# Mutating a minibinder against ribonuclease VapC

The target is ribonuclease VapC from Gemmatimonadota.

Target sequence: MPGELFVDTSAWYPILDQKNPAHDAVVGPYRALLGQRRRLVTTNLVVVESHALLLRREGRRTALAALRGIDRSTDVVVHSTRELEVAARRDWLERYADQDLSLTDAVSFAVMRQRGIEEALTLDHHFAIAGFRVLPA

Starting binder: SDDEEEAEELLRQMRYFAKKLRRLYRELAEQKRKFRKAKEEGDEEGAERAQAFINFIEMFIAIAKANFENALDRYEAL

The predicted pose of the binder on its target:
Amino acid sequence: MPGELFVDTSAWYPILDQKNPAHDAVVGPYRALLGQRRRLVTTNLVVVESHALLLRREGRRTALAALRGIDRSTDVVVHSTRELEVAARRDWLERYADQDLSLTDAVSFAVMRQRGIEEALTLDHHFAIAGFRVLPA
Amino acid sequence: SDDEEEAEELLRQMRYFAKKLRRLYRELAEQKRKFRKAKEEGDEEGAERAQAFINFIEMFIAIAKANFENALDRYEAL
Repeated sequence: MPGELFVDTSAWYPILDQKNPAHDAVVGPYRALLGQRRRLVTTNLVVVESHALLLRREGRRTALAALRGIDRSTDVVVHSTRELEVAARRDWLERYADQDLSLTDAVSFAVMRQRGIEEALTLDHHFAIAGFRVLPA
Repeated sequence: SDDEEEAEELLRQMRYFAKKLRRLYRELAEQKRKFRKAKEEGDEEGAERAQAFINFIEMFIAIAKANFENALDRYEAL
């Protein structure tokens, strides 16, 4: 699937947290990608993680607005399956034993590999360690 | 006092989000004009790009409103 871009929790949260001093720096690359008409891909695990973080830190009203915004902005939400989680454990969690990878990260990597997605919008260095190109650079 | 400091911070947040909302509504109006012009000219790529920016700006408007309302609620509870 050429042209797809994966969006991680560590990008969603600063994009959606308008009080964050780094907000404008993260939003700039995102706006540029919208101009390129890239298809945005995430997972249900990333959506759940992002909503839970915003609910805890910003409250119900903001978290609900953010959830709706992710839904309108995302072209594909890949739902985790048993197959994806087995692949994530085998190919990432077990192989990168010296890294503190979450299951959410490992499923993201499995999704990216299965879909041929080479780039992620993320602030999480684990994406680069896993061999993916990280935006912003 | 702590209440006075919190009240000042909440008023700063309300002013910040009010300014952000004014900017976002101006940006929204601009993108809606671009969308209409692209549709009139048959520029499908331009229309799709403008629609993507509209969705993006509307998301930020909704969140800025929520943040303003949260700050207002906390201010009124002091």

All structures and effects below were computed with a structural model, so they are plausible predictions that no experiment has checked.

## Ala66Gly and Asn70Ser

With these mutations, the modelled interface deteriorated sharply, leaving no reliable binding arrangement. On the binder's second helix, Ala66 had rested against target Arg61 and Thr62, while Asn70 hydrogen-bonded to both and to the target's Glu58 backbone. Glycine removes a methyl group and favors helices less, and serine has a shorter reach, so either could have contributed. The starting design was kept.

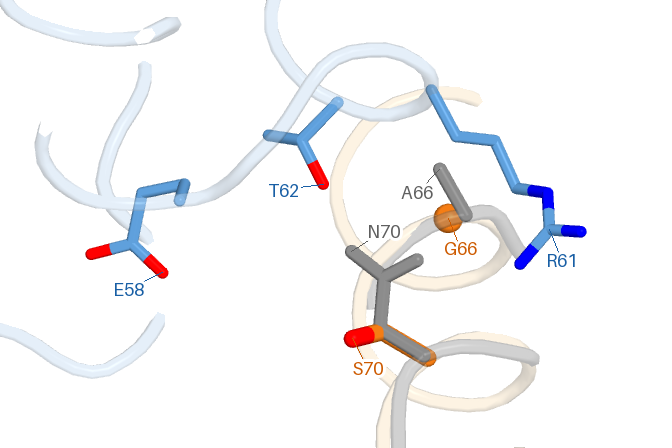
Ala66Gly and Asn70Ser overlaid on the earlier pose near target Glu58, Arg61 and Thr62, with old side chains gray, new ones orange and target residues blue. Here and below, any dashes link polar atoms that lie close in one sampled model; only those that persist from model to model count as bonds in the text.

## Ala62Asp and Glu69Leu

This variant was predicted to bind more tightly. Binder Ala62 had only grazed target Ala65, whereas aspartate formed a salt bridge with target Arg72. Leu69 gave up the glutamate's salt bridge to target Arg61 but still packed against it and made a backbone hydrogen bond. The new charge pair is a plausible reason for the gain, though neither mutation was tested alone. This became the best design so far.

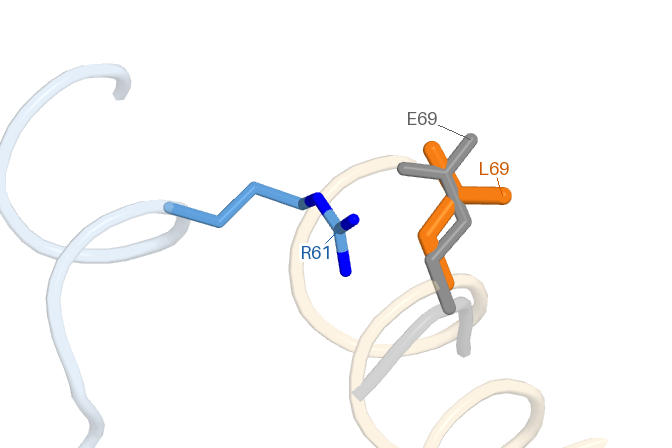
Glu69Leu beside target Arg61.

## Gln13Glu and Asn70Arg

The predicted effect was negative, and the pair was dropped. Glu13, on the binder's first helix, turned a glancing contact with target Lys19 into a salt bridge, and Arg70 formed another with target Glu58. However, Arg70 lost asparagine's hydrogen bonds to target Arg61 and Thr62 and brought positive charge near Lys19. Those costs may have outweighed both new bridges.

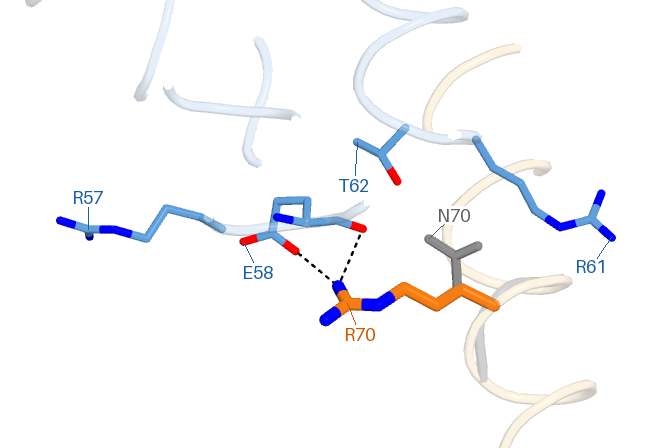
Asn70Arg with target Arg57, Glu58, Arg61 and Thr62.

## Tyr16Phe and Asp73Gln

Together, these were predicted to diminish binding. Binder position 16 only brushed the target's Gln18 loop with either ring. Gln73 replaced a salt bridge to target Arg61 with a hydrogen bond, and binder Asn70 stopped packing on that arginine. Weaker engagement of Arg61 seems the likelier cause. Neither mutation was kept.

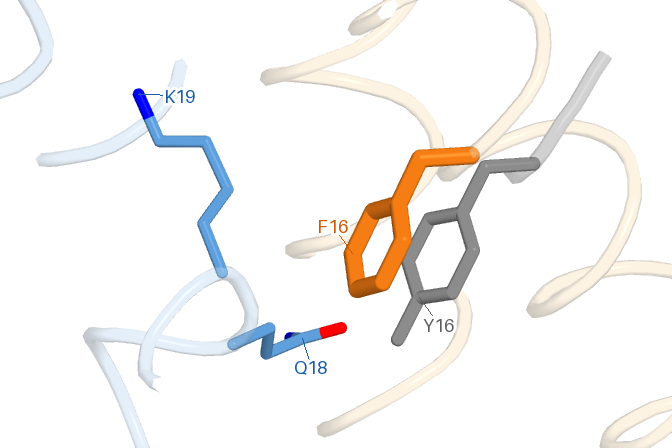
Tyr16Phe near target Gln18 and Lys19.

## Lys20Leu and Ala66Tyr

The predicted effect was strongly negative, with no dependable placement of the binder. Its Lys20 had lain against target Gln18, and its Ala66 against target Arg61 and Thr62. A rigid tyrosine ring may not fit so close to the target helix, although losing the lysine could also have mattered. The variant was discarded.

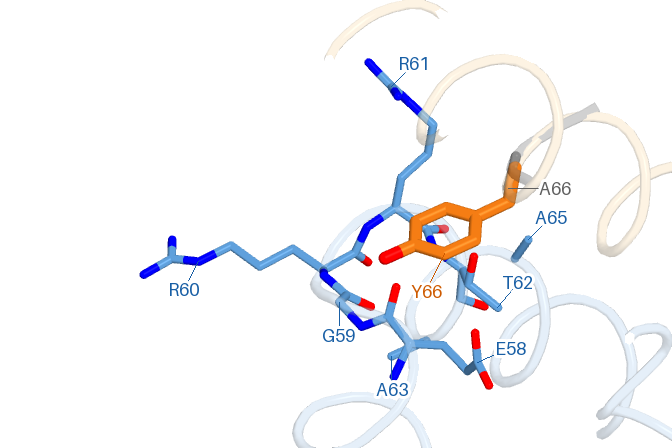
Ala66Tyr overlaid on the earlier pose, with target residues including Glu58, Arg61, Thr62 and Ala65.

## Arg49Glu and Ala66Ser

This pair was predicted to bind more weakly and was set aside. Binder position 49 still touched target Gly35 despite the charge reversal. Ser66 kept contact with target Arg61 but lost Thr62. Elsewhere, binder Asp62 lost its bridge to target Arg72, and binder Ile63 left target Ala66. A polar hydroxyl at position 66 may have unsettled this stretch of helix.

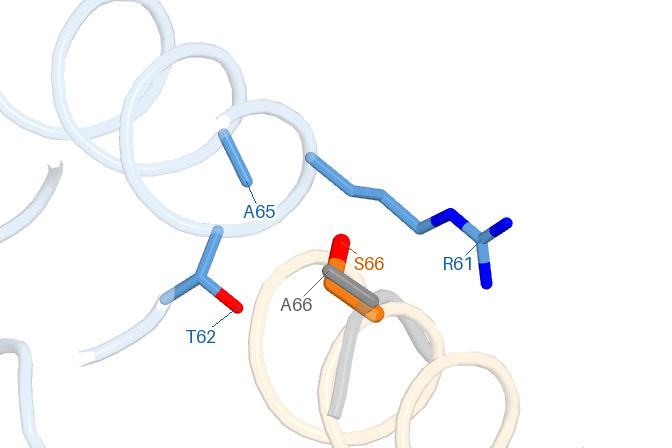
Ala66Ser with target Arg61, Thr62 and Ala65.

## Lys20Asn and Ala66Asp

These mutations were predicted to diminish binding severely, and no convincing complex emerged. Asparagine shortened the binder side chain that had packed on target Gln18. Aspartate put a charge where a methyl group had met target Arg61 and Thr62. Even beside an arginine, shielding a carboxylate from water can be costly, which may apply here. Both were rejected.

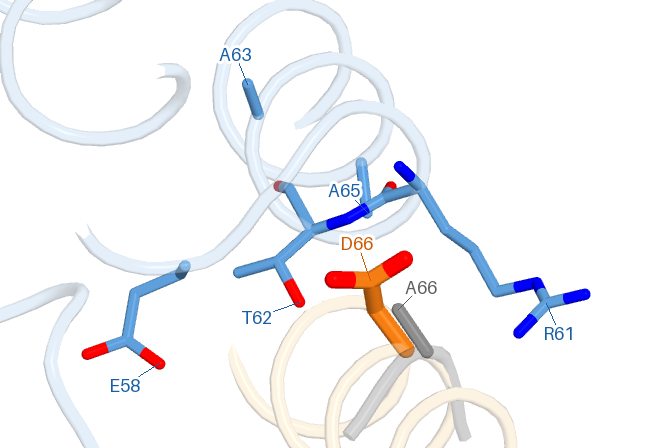
Ala66Asp overlaid on the earlier pose, with target residues including Glu58, Arg61 and Thr62.

## Arg49Tyr and Ala66Gly

The modelled interface deteriorated drastically, and the binder's position became uncertain. Binder Arg49 had touched target Gly35, far from where binder Ala66 met target Arg61 and Thr62. Ala66Gly had now accompanied this result with two different partners, which casts suspicion on glycine without clearing tyrosine. The best design so far stood.

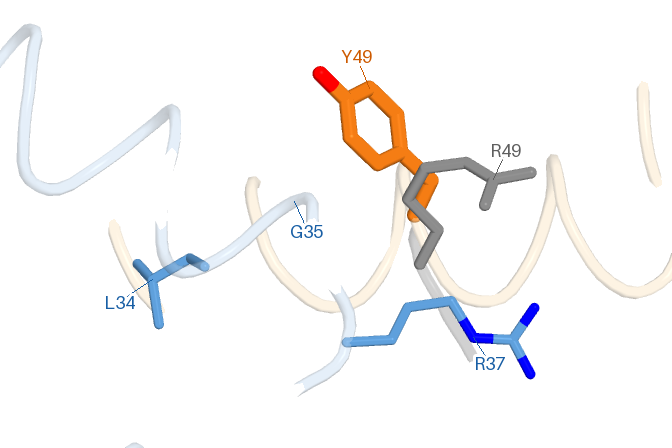
Arg49Tyr near target Leu34, Gly35 and Arg37.

## Ile63Ser and Asn70Glu

The variant was predicted to bind far more weakly, lacked a credible docking arrangement and was dropped. Binder Ile63 had nestled among target Leu16, Gln18, Ala65 and Ala66, a largely nonpolar patch that small, polar serine would cover poorly. Glu70 also lacked the amide donor with which asparagine could bond to the target's Glu58 backbone. Either loss might have sufficed.

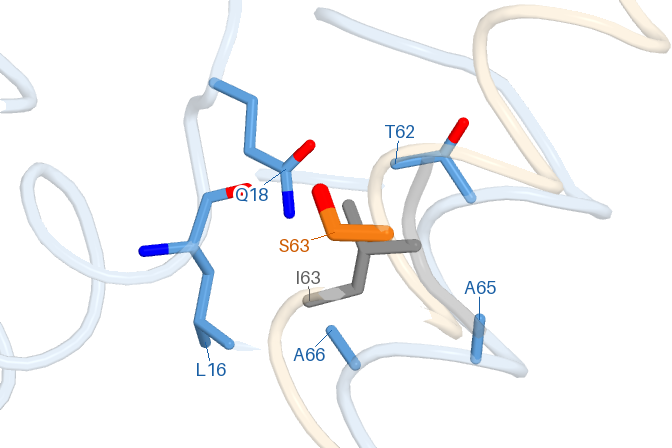
Ile63Ser overlaid on the earlier pose, with target Leu16, Gln18, Thr62, Ala65 and Ala66.

## Arg49Val and Phe60Asp

Here the modelled interface improved greatly. Binder Val49 packed on target Arg37 instead of Gly35, and removed a positive charge from that arginine's neighborhood. Asp60 gave up phenylalanine's packing on target Ile15, His23 and Val27 but kept the backbone hydrogen bond to Gln18, which also gained a hydrogen bond from binder Asn67.

Less positive charge facing an arginine-rich surface may have helped, but the contacts do not fully explain so large a gain. Both mutations joined the best design so far.

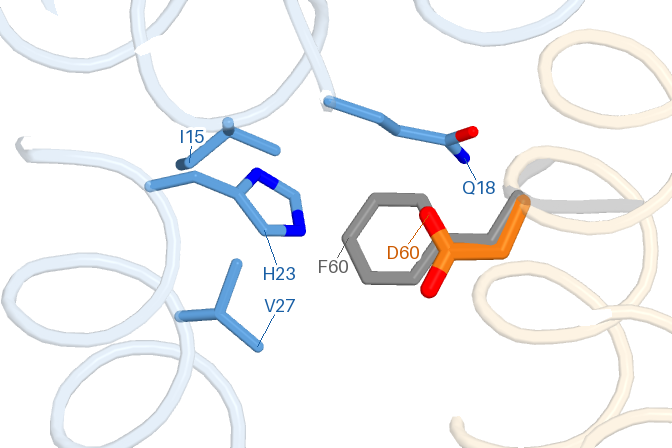
Phe60Asp with target Ile15, Gln18, His23 and Val27.

## Phe53Leu and Met59Tyr

A large loss of binding was predicted, so neither was retained. Binder Phe53 had spanned target Arg31, Leu34 and Gly35, while leucine reached only Leu34. Tyr59 kept methionine's contacts with target Leu16 and Gly69, but binder Asn55, Glu58 and Asp62 all lost hold of target Arg72. The bulkier tyrosine may have displaced that arginine, compounding the reduced coverage at position 53.

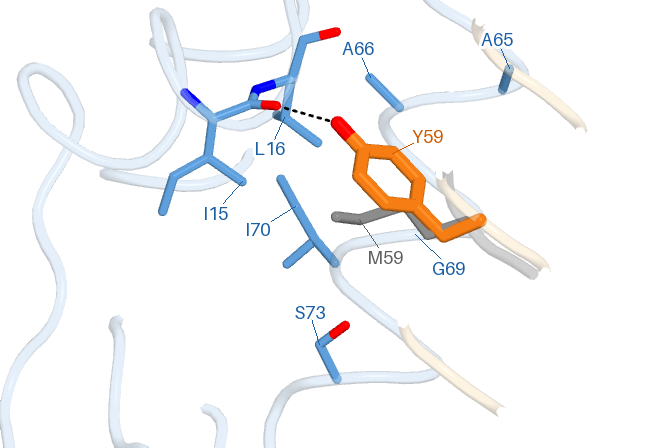
Met59Tyr among target residues including Leu16, Gly69, Ile70 and Ser73.

## Phe17Leu and Ala29Phe

The modelled interface deteriorated with this pair, which was not kept. Binder Phe17 had packed on target Gln18 and Lys19, whereas leucine scarcely reached Gln18, and binder Asn67 lost its bond to that glutamine. Binder position 29 made no consistent target contact either way, so losing the ring against the loop is the more direct explanation.

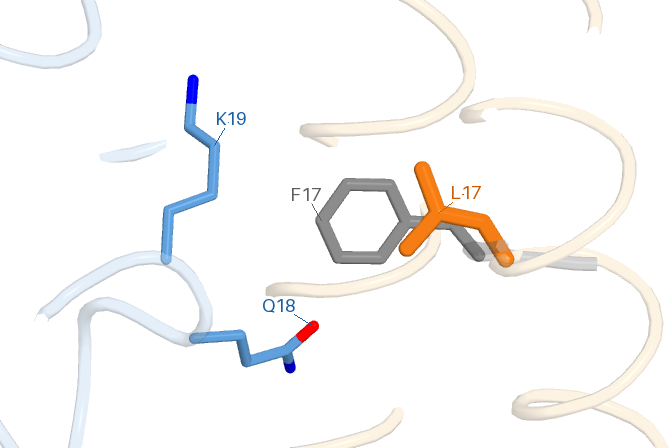
Phe17Leu beside target Gln18 and Lys19.

## Glu58Tyr and Asp60Trp

Predicted binding was essentially unchanged. Binder Tyr58 lay against target Arg72, as glutamate had. Trp60 added packing on target Ile15, Gln18, His23, Val27 and Arg31, plus a hydrogen bond to the Ile15 backbone. Binder Lys20 and Arg23 also paired with target Asp24. But binder Phe56 lost target Val27, Tyr30 and Arg31, suggesting that the two rings competed for one surface. The best design so far stayed in place.

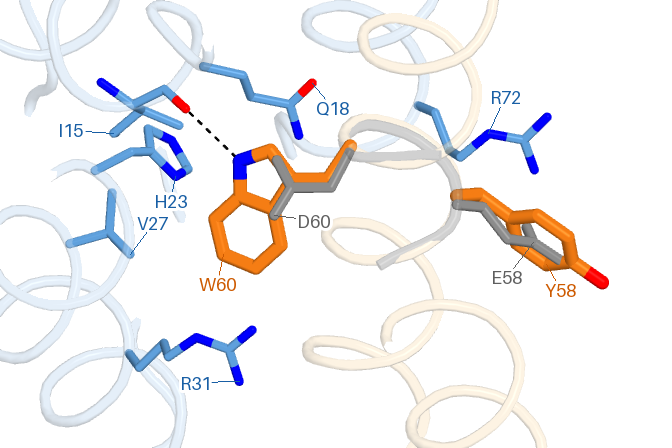
Glu58Tyr and Asp60Trp with target Ile15, Gln18, His23, Val27, Arg31 and Arg72.

## Phe53Asn and Phe56Leu

Weaker binding was predicted, and the variant was passed over. Binder Asn53 made no lasting contact where phenylalanine had covered target Arg31, Leu34 and Gly35. Leu56 held target Arg31 and Leu34 but lost Val27 and Tyr30. These smaller side chains probably covered too little of the target helix.

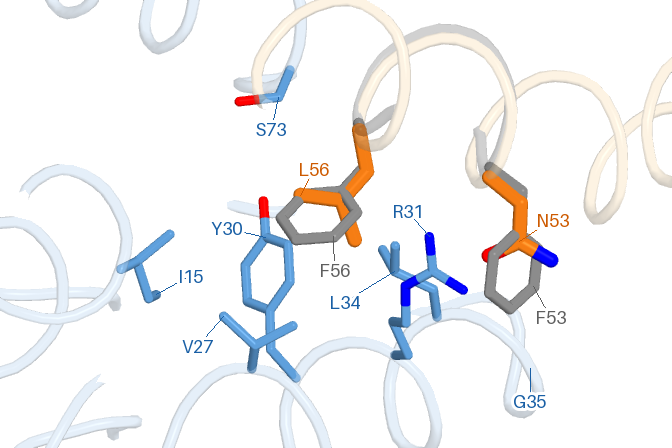
Phe53Asn and Phe56Leu with target residues including Val27, Tyr30, Arg31 and Leu34.

## Phe53Gly and Phe56Leu

This combination was predicted to bind much more weakly and was also dropped. Binder Gly53 made no stable contact, and Leu56 again reached only target Arg31 and Leu34. New salt bridges to target Asp24 and Arg31 did not compensate. Only position 53 differed from the previous variant, so glycine accounted for the steeper decline, perhaps by weakening the binder's helix.

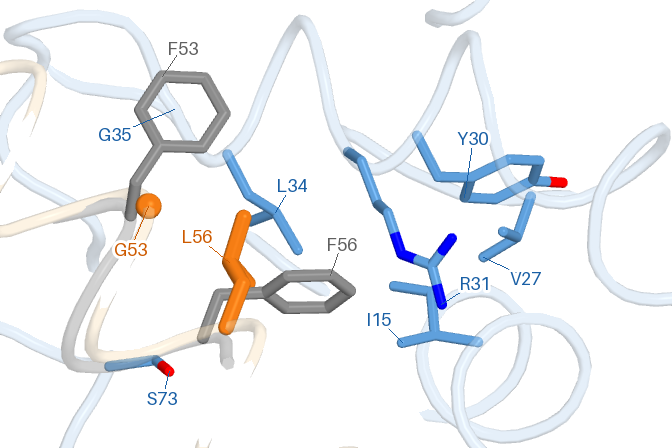
Phe53Gly and Phe56Leu with target residues including Val27, Tyr30, Arg31 and Leu34.

## Glu45Arg and Ala66Leu

The predicted effect was neutral, and neither was adopted. Binder Arg45 exchanged a salt bridge with target Arg37 for a like-charge encounter, but kept packing there and added a backbone hydrogen bond. Leu66 touched target Arg61 but lost Thr62, as did binder Asn67. Position 66 apparently could accept a larger nonpolar side chain, so size alone would not explain the earlier results there.

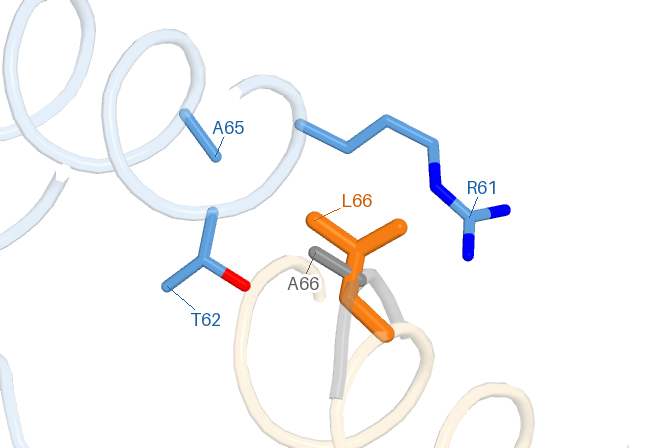
Ala66Leu with target Arg61, Thr62 and Ala65.

## Ala52Ser and Asp60Glu

These mutations were predicted to boost binding. Binder Ser52 touched target Leu34 more lightly than alanine had. Glu60 kept the backbone hydrogen bond to target Gln18 and, being one methylene longer, formed a salt bridge with target Arg31. Binder Phe56 also gained contact with target Ile15. Glutamate looks the likelier contributor, though it was not tested alone. Both were carried into the best design so far.

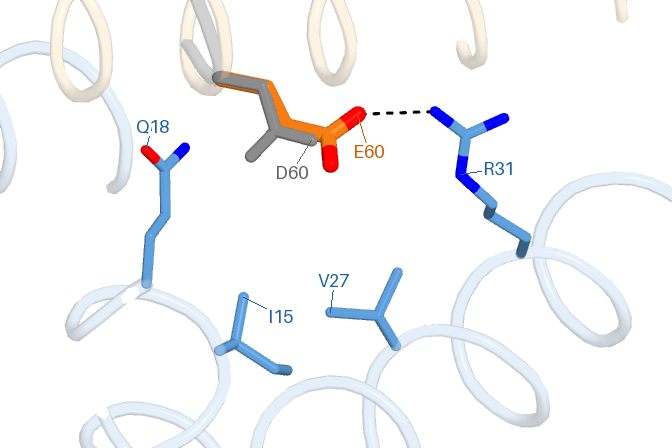
Asp60Glu with target Ile15, Gln18, Val27 and Arg31.

## Glu27Lys and Ile57Lys

The modelled interface neither improved nor deteriorated appreciably. Binder Lys27 lost glutamate's salt bridge to target Arg31, and Lys57 placed a positive charge near that arginine, which isoleucine had only skimmed. Binder Glu60 lost its bridge too. The contacts do not explain this tolerance, which cautions against treating those bridges as essential. Neither lysine was kept.

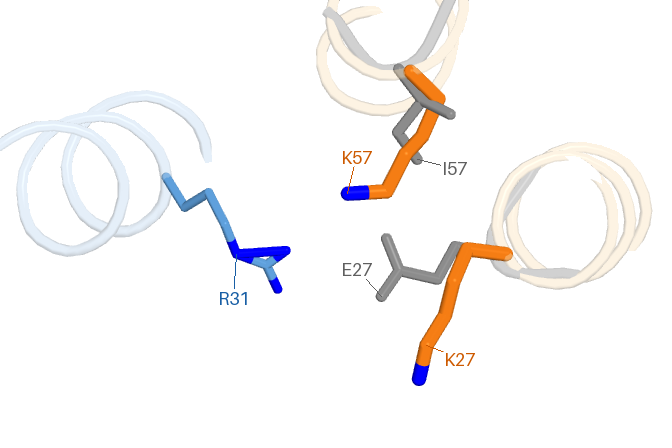
Glu27Lys and Ile57Lys near target Arg31.

## What the predictions favor against VapC

The best design overall carried Arg49Val, Ala52Ser, Phe60Glu, Ala62Asp and Glu69Leu. It had a confidently modelled interface and was predicted to bind far more tightly than the starting binder.

Final binder: SDDEEEAEELLRQMRYFAKKLRRLYRELAEQKRKFRKAKEEGDEEGAEVAQSFINFIEMEIDIAKANFLNALDRYEAL

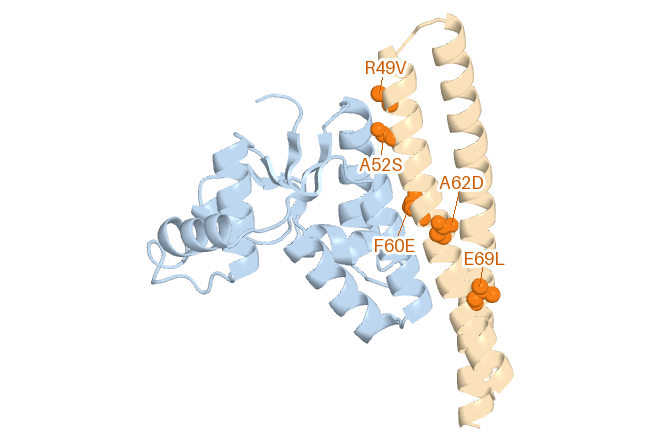
The final complex, with the target pale blue, the binder pale orange and side chains that differ from the start as orange spheres.

Since mutations came in pairs, most preferences at single positions are inferences. The predictions favor a nonpolar core on the binder's second helix: Phe53 and Phe56 over the target helix around Arg31 and Leu34, with Met59 and Ile63 against target Leu16. From the first helix, Phe17 suits the target's Gln18–Lys19 loop.

Around that core, the predictions favor acidic side chains facing target arginines: Glu60 at Arg31, Asp62 at Arg72 and Asp73 at Arg61. Glu45 and Glu48 face target Arg37 beside the compact Val49, although the Glu45 and Glu60 bridges appeared dispensable. Binder Asn67 and Asn70 supply hydrogen bonds around target Thr62, and position 66 suits alanine or possibly leucine.

The predictions argue against shrinking the core side chains, replacing Asn70, placing glycine at 53 or 66, or putting serine, aspartate or tyrosine at 66. Extra bulk at 59 or 60 brought no predicted benefit and may crowd out neighboring contacts.